# Antibody Fv variants against an ASCH domain-containing protein

The target is an ASCH domain-containing protein: MKVLNLIIKQKYFDAILAGRKVQEFREVRPTTIKKLLQLDADGFEVEDEHGNAQPIKYDAIQFYVGYNKDRDSALVEVLGAHCEVFVDADGNPITYEYGKDKGGNPLEWWAEQVVYDLGKVLSHNIRDKSKTI

Starting Fv: VH: DVQLQESGPSLVKPSQTLSLTCSVTGDYSLRARRSWIRKFPGNRLEYMGYVTYNGRARYNPSLKSRISITRDTSKNQYYLDLNSVTTEDTATYYCANRRPRYWGQGTLVTVSA VL: DIVLTQSPATLSVTPGNSVSLSCRASQSVEDRLHWYQQKSHESPRLLIKYADTLASGIPSRFRGRGRGTRFRLSINSVETEDFGMYFCQQSYKSPRTFGGGTKLEIK

Structure prediction before any mutation:
Amino acid sequence: MKVLNLIIKQKYFDAILAGRKVQEFREVRPTTIKKLLQLDADGFEVEDEHGNAQPIKYDAIQFYVGYNKDRDSALVEVLGAHCEVFVDADGNPITYEYGKDKGGNPLEWWAEQVVYDLGKVLSHNIRDKSKTI
Amino acid sequence: DVQLQESGPSLVKPSQTLSLTCSVTGDYSLRARRSWIRKFPGNRLEYMGYVTYNGRARYNPSLKSRISITRDTSKNQYYLDLNSVTTEDTATYYCANRRPRYWGQGTLVTVSA
Amino acid sequence: DIVLTQSPATLSVTPGNSVSLSCRASQSVEDRLHWYQQKSHESPRLLIKYADTLASGIPSRFRGRGRGTRFRLSINSVETEDFGMYFCQQSYKSPRTFGGGTKLEIK
């Protein structure tokens, strides 16, 4: 089982457990790309037959609410994933600059995210808040 | 479907820079890797290198000091510059997309005094 | 560089017979090996991607197999339009490389 570990705010964690939130979104940036997208030996995005980046195939996401040792957590099934490119009103990719090529020209990255389709909650560990009163 | 077309000179003198343009139409996918491949006399193919949608590139080490592959997103074009050519650079030059799946028609470039 | 060695260099066949072309890699390329056909005065055409998957529009008489270092392209019941050059190409490691080719010609 391949598991992606993510930190999430309590609001969204609760929505996942309640079944109100069925998708999770994570922006792809040069610093997170290795964790989110399949890369080739050159470290560049593997594309599908339509030219879209391919997400790493995770079986589940382990969500944590913050960094405390007794934090709420849940293991949630991943039914599928795809990569989306943010576009402007004309349908052109929205871009940002990060890094430079060997000639000193800025590299122009597409603004994109991975969309995870969430399935059932496989397990959870929820702090008993009734004891804090 | 994707269409690629090479353009540039058919004759280049030794020591000059060979410059070619690939124009892409049809497939709007700008993520596809933009490659240059050449075929020498005797049917030997050489993958020269590629540039990605955002300008990152990889080159064949045999050409690394002489080759540059760049792109112009606004024109949907990409370019090959090969410096300091010799008669051994005489070949048919193809631009290509993806692994490659799509190939241009090829352009013969002769390097001769 | 990963060297791809194709054999035989030339293969003469009577239409209707079946043939098998070999491509050997100097190190494992997993399944990242592709086959191209190039007829006279044409650009190369992708036949097989990822060792065994037919490209769109390619007849089912073409079949790829292999993984790692040894790959084969089979053509069942060769037709007259199949004559030409066949190249393997790896996309596992930079630089991407081609085999030296196999010429398929009429016997």

All structures and binding outcomes described here are computed predictions, and none has been measured.

## The heavy-chain loops and the target's acidic surface

The first trial, H:Arg33Tyr/Asn54Leu, has greatly decreased predicted affinity relative to the parent sequence, meaning the best design so far. (H: and L: mark the binder's heavy and light chains, unprefixed residues are the target's, and numbering is sequential along each chain.) In the parent, H:Arg33 forms a salt bridge with Asp40, hydrogen-bonds to the backbone of Phe44 and Glu45, and rests against Phe44, while H:Asn54 lies against Glu108 and Trp109. The variant cannot be placed reliably and is dropped. Losing a positive charge beside an acidic loop is a plausible cause, although the leucine may also contribute.

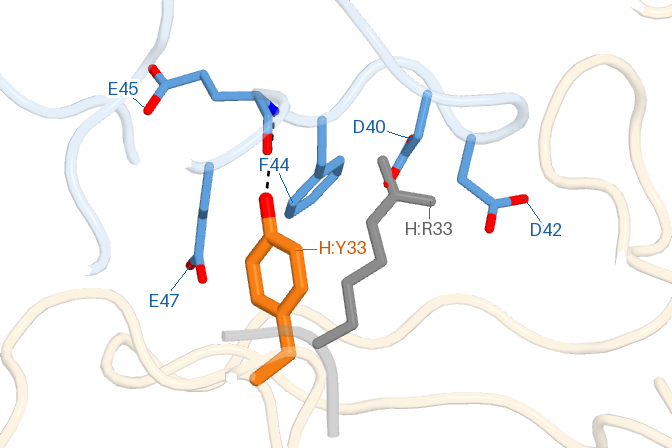
H:Arg33Tyr near Asp40, Phe44 and Glu45, with the old side chain gray, the new one orange and target residues blue. In every panel, a dashed line is a polar contact in that particular model; the discussion ignores those that don't recur across predictions.

The complex bearing H:Tyr28Ser/Ser29Ile/Arg34Trp is predicted to be far looser, so the parent sequence stands. H:Ser29 only grazes His50 and Gly51, and neither H:Tyr28 nor H:Arg34 touches the target consistently, yet the variant has no dependable binding mode. The contacts do not explain this result.

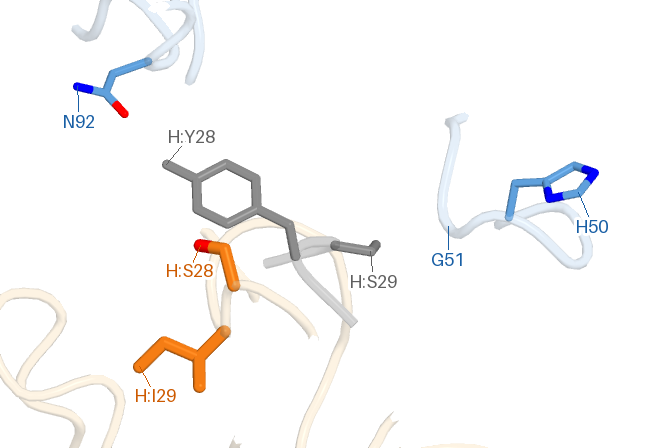
H:Tyr28Ser/Ser29Ile overlaid on the parent pose, with His50, Gly51 and Asn92.

Following H:Ala32Asn/Arg56Met/Arg98Ala, modelled binding is sharply reduced, and the swaps are discarded. H:Ala32 scarcely reaches Glu47, but H:Arg98 hydrogen-bonds to the Glu49 backbone, and H:Arg56 lies against Phe44, Leu107 and Trp109 while pairing with Glu45. Methionine could supply similar nonpolar bulk but cannot form that salt bridge. With no reliable structure for the variant, the share of each swap is unknown.

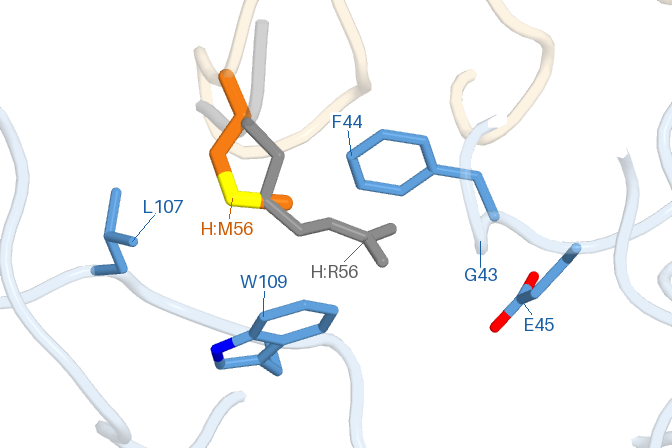
H:Arg56Met among Phe44, Glu45, Leu107 and Trp109.

## The interface margins and Trp110

The H:Tyr59Ile/L:Ser94Ala change hurts predicted binding severely and is not kept. In the parent, H:Tyr59 brushes Lys102 and L:Ser94 brushes Asp42, whereas the variant's placement is uncertain. Both swaps remove a hydroxyl group, but such faint contacts do not readily account for so large a loss.

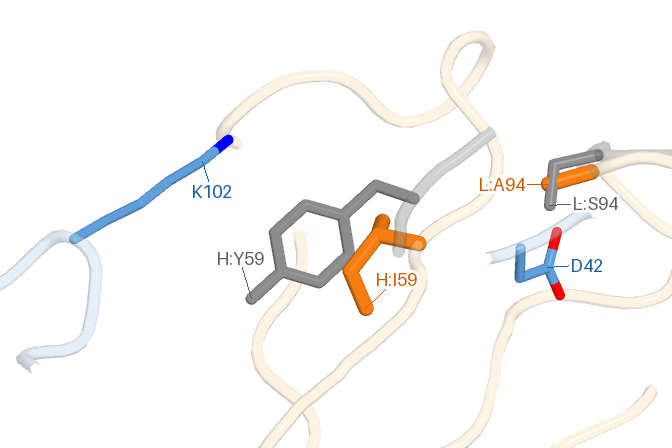
H:Tyr59Ile/L:Ser94Ala with Asp42 and Lys102.

The H:Ser29Met/Tyr53His trial gives a computed gain in affinity and becomes the parent sequence. Where serine hardly reached the target, the longer H:Met29 settles against Glu49, His50 and Gly51. H:His53 still touches Trp110, but gives up the tyrosine's contact with Trp109 and its hydrogen bond to the Trp110 backbone. Elsewhere, H:Leu30 meets Pro93 and framework residue H:Arg71 forms a salt bridge with Glu108, while H:Arg33 releases Phe44. The new contacts appear to outweigh the lost ones, though neither swap can be credited alone.

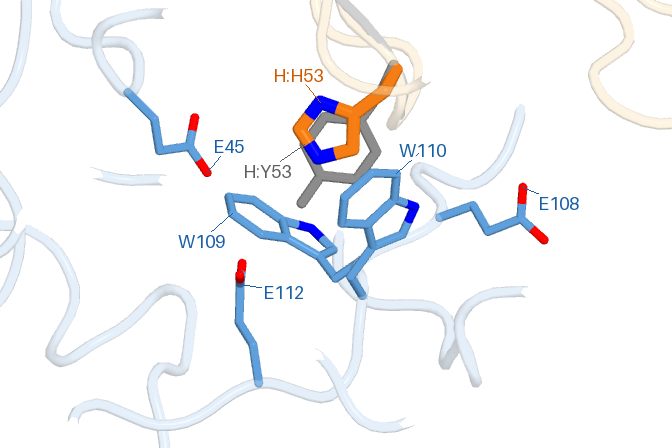
H:Tyr53His beside Glu108, Trp109 and Trp110.

## The loop around Asp42 and Phe44

With the parent sequence as the baseline, H:Thr52Val/Arg58Lys/L:Asp52Ser raises predicted affinity, and all three swaps are carried forward. H:Val52 sits against Phe44 as threonine did, with a methyl replacing the hydroxyl, which may better suit an aromatic neighbour. H:Lys58 stays against Asp42 but lacks the arginine's hydrogen bond to its backbone. Neither L:Asp52 nor L:Ser52 makes a lasting contact, although removing a negative charge could ease the approach to an acidic surface.

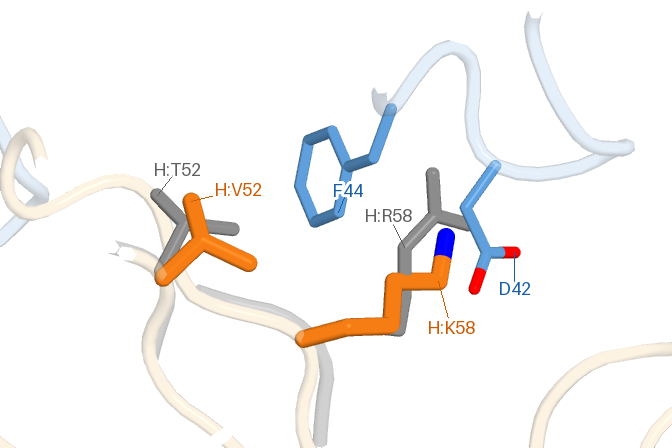
H:Thr52Val/Arg58Lys with Asp42 and Phe44.

Variant H:Tyr50Arg/Lys58Arg has decreased predicted affinity relative to the parent sequence and is set aside. H:Arg50 trades the tyrosine's hydrogen bond to Asp42 for salt bridges with Asp40 and Asp42, and still touches Phe44. H:Arg58 regains the bond to the Asp42 backbone and also meets Phe44. In addition, L:Arg96 pairs with Asp42 and H:Arg31 reaches Glu47, while H:Arg56 leaves Leu107. These mostly added contacts do not explain the decline. One possibility is that crowding arginines together and stripping them of water costs more than the salt bridges return.

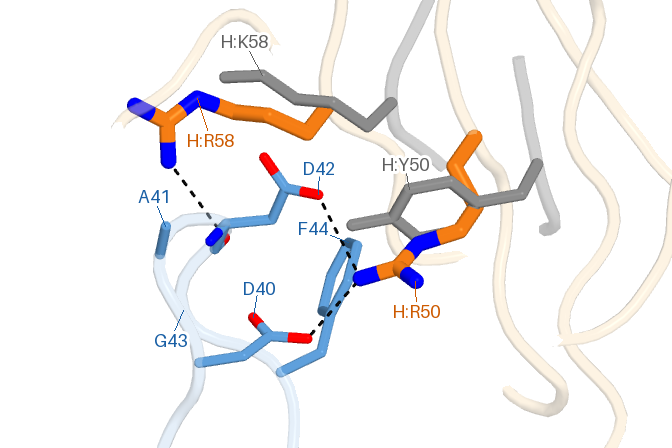
H:Tyr50Arg/Lys58Arg facing Asp40, Asp42 and Phe44.

## The CDR-H2 tip and neighbouring loops

The complex formed with H:Met29His/His53Phe/Asn54Pro is expected to be much looser, leaving the parent sequence in place. In the parent, H:Met29 leans on His50 and Gly51, and H:His53 on Trp110. H:Asn54 touches Glu108 and Trp109 and shares a backbone-to-backbone hydrogen bond with Glu108. No trustworthy arrangement emerges for the variant. Proline restricts the backbone and lacks an amide hydrogen, so it may disrupt this pairing, but its effect is not separated from those of the other swaps.

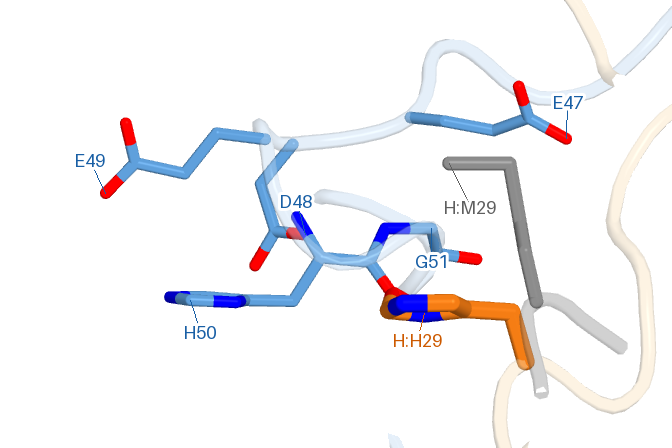
H:Met29His beside Glu49, His50 and Gly51.

After H:Gly55Thr/Ala57Ile, computed binding is greatly reduced, and the parent is retained. H:Gly55 makes only glancing contact with Asp101 and Leu107, as does H:Ala57 with Phe44. The variant has no well-defined position on the target. Larger, beta-branched side chains may crowd this region or distort the turn, since glycine permits backbone angles that threonine disfavors.

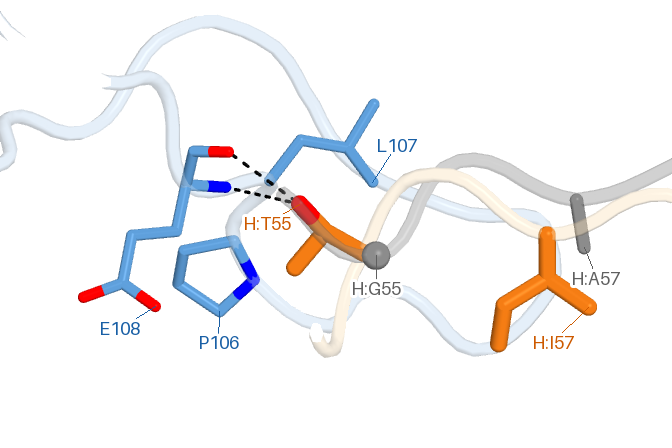
H:Gly55Thr/Ala57Ile near Pro106, Leu107 and Glu108.

The H:Arg56His/Arg98Leu change is predicted to hurt binding badly and is rejected. As in the third trial, both arginines are replaced and the complex cannot be modelled with confidence. Histidine is shorter and mostly neutral, so it is unlikely to span Phe44, Leu107 and Trp109 while pairing with Glu45. The leucine side chain cannot hydrogen-bond to the Glu49 backbone.

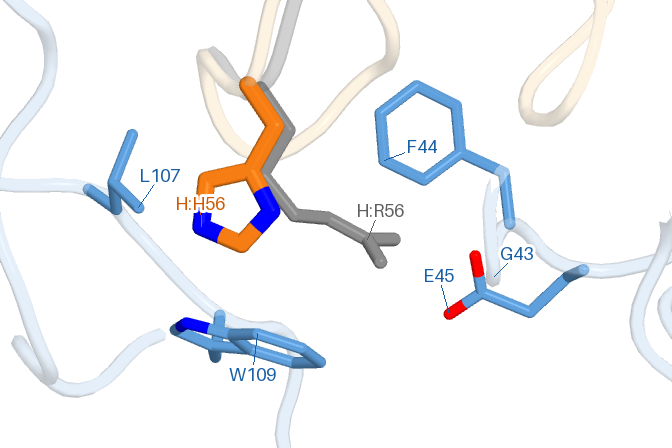
H:Arg56His overlaid on the parent pose, with Phe44, Glu45, Leu107 and Trp109.

The H:Ala32Asp/Arg56Tyr trial shows a large loss in modelled affinity and is not adopted. H:Arg98 is intact this time, yet the variant again lacks a reliable pose, which strengthens the inference that H:Arg56 matters. Tyrosine offers a ring to the nonpolar patch but no charge to Glu45. However, H:Asp32 would also put a negative charge near Glu47, so repulsion may contribute.

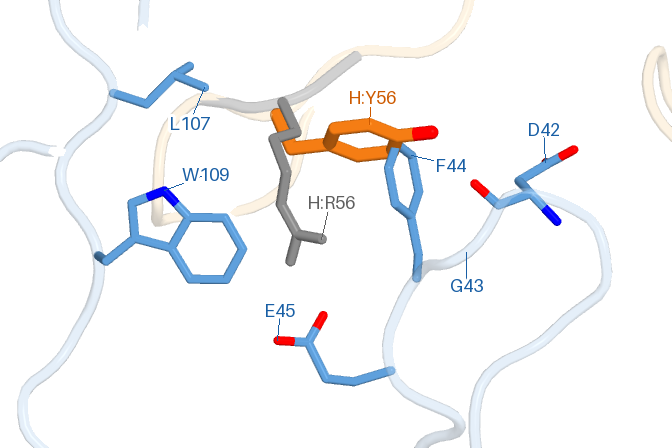
H:Arg56Tyr superimposed on the parent pose, with Phe44, Glu45, Leu107 and Trp109.

Relative to the parent sequence, H:Leu30Phe/Asn54Asp/Arg56Tyr lowers predicted affinity steeply and is also discarded. Its geometry is uncertain, so the parent's contacts are the only guide. Besides removing the charge that pairs with Glu45, the swaps bring a carboxylate next to Glu108 and replace the leucine on Trp110 with a bulkier, rigid ring. Any of these could be unfavorable.

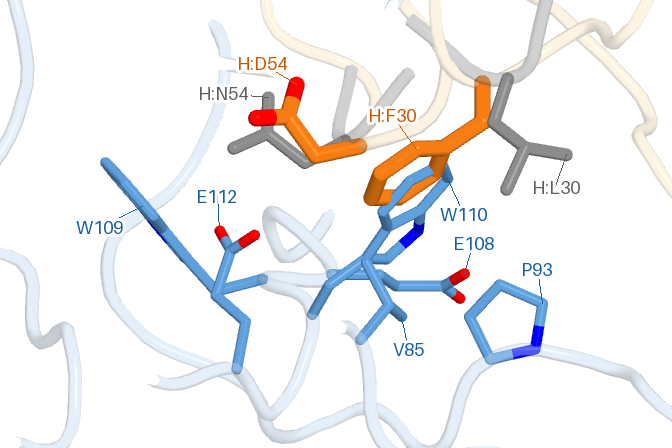
H:Leu30Phe/Asn54Asp overlaid on the parent pose, with Pro93, Glu108, Trp109 and Trp110.

## The strand from Glu108 to Trp110

Variant H:Leu30Met/Arg99Ile has increased predicted affinity and becomes the parent sequence. H:Met30 lies against Trp110 just as leucine did, and neither H:Arg99 nor H:Ile99 engages the target steadily. Flexible methionine may fit the indole ring more closely, or isoleucine may influence the shape of CDR-H3, but the unchanged contacts leave the cause open.

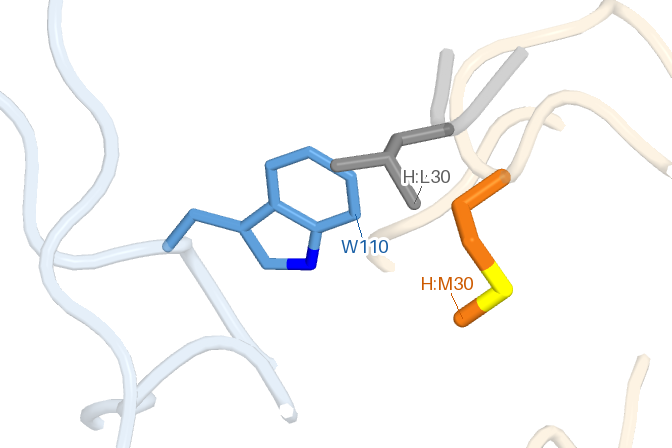
H:Leu30Met against Trp110.

The complex bearing H:Tyr50Phe/Asn54Gln is predicted to be looser than that of the parent sequence, which is kept. H:Phe50 preserves the contact with Phe44 but has no hydroxyl to bond to Asp42. H:Gln54 reproduces the asparagine's contacts with Glu108 and Trp109, including the backbone hydrogen bond. Nearby, H:Lys58 gains a salt bridge with Asp42 and contact with Phe44, while H:Arg56 exchanges its Glu45 salt bridge for a hydrogen bond to the Gly43 backbone. The missing hydroxyl and broken salt bridge plausibly outweigh these gains.

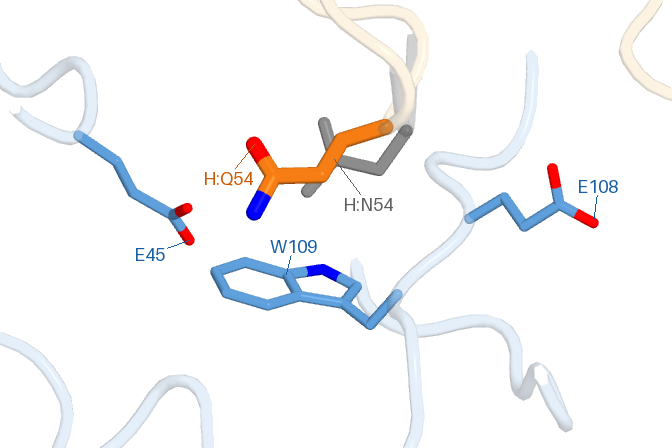
H:Asn54Gln with Glu45, Glu108 and Trp109.

## The interface as a whole

The best design combines H:Ser29Met/Leu30Met/Thr52Val/Tyr53His/Arg58Lys/Arg99Ile with L:Asp52Ser. It is predicted to bind far better than the starting Fv, and its interface is modelled with confidence.

Final Fv: VH: DVQLQESGPSLVKPSQTLSLTCSVTGDYMMRARRSWIRKFPGNRLEYMGYVVHNGRAKYNPSLKSRISITRDTSKNQYYLDLNSVTTEDTATYYCANRIPRYWGQGTLVTVSA VL: DIVLTQSPATLSVTPGNSVSLSCRASQSVEDRLHWYQQKSHESPRLLIKYASTLASGIPSRFRGRGRGTRFRLSINSVETEDFGMYFCQQSYKSPRTFGGGTKLEIK

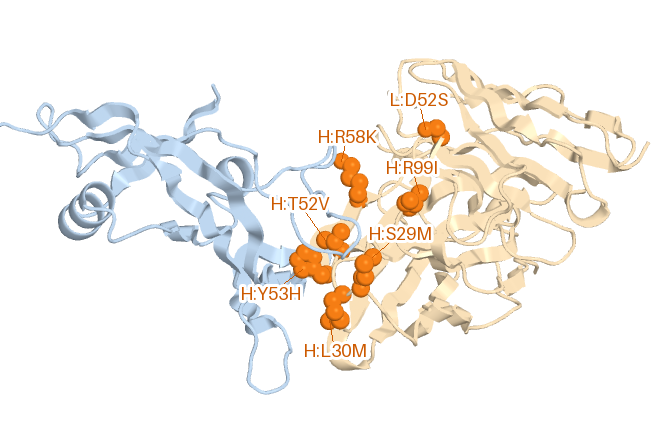
The final complex, with the target pale blue, the binder pale orange and side chains that differ from the start as orange spheres.

The predictions favor a binder that works mainly through CDR-H1 and CDR-H2, matching the target's carboxylates with well-placed positive charges. H:Arg31 pairs with Glu112, H:Arg33 with Asp40, H:Arg56 with Glu45, and H:Arg71, from the framework, with Glu108. Arginine seems especially suited to H:56, where it also covers Phe44, Leu107 and Trp109. Every variant replacing it fares far worse, although each carries other swaps too.

Around these charges, the models prefer flexible nonpolar side chains at H:29 and H:30, against His50 and Gly51 and against Trp110 respectively, along with valine at H:52 on Phe44 and histidine at H:53 on Trp110. Tyrosine at H:50 serves both Asp42 and Phe44, and asparagine at H:54 allows backbone pairing with Glu108.

The predictions argue against removing the arginines at H:33 and H:56, adding acidic residues beside the target's own, and putting proline or bulky branched residues in the CDR-H2 turn. Extra arginines around Asp42 are also disfavored, despite the salt bridges they bring. Because no swap is tested alone, each of these preferences is an inference from combinations.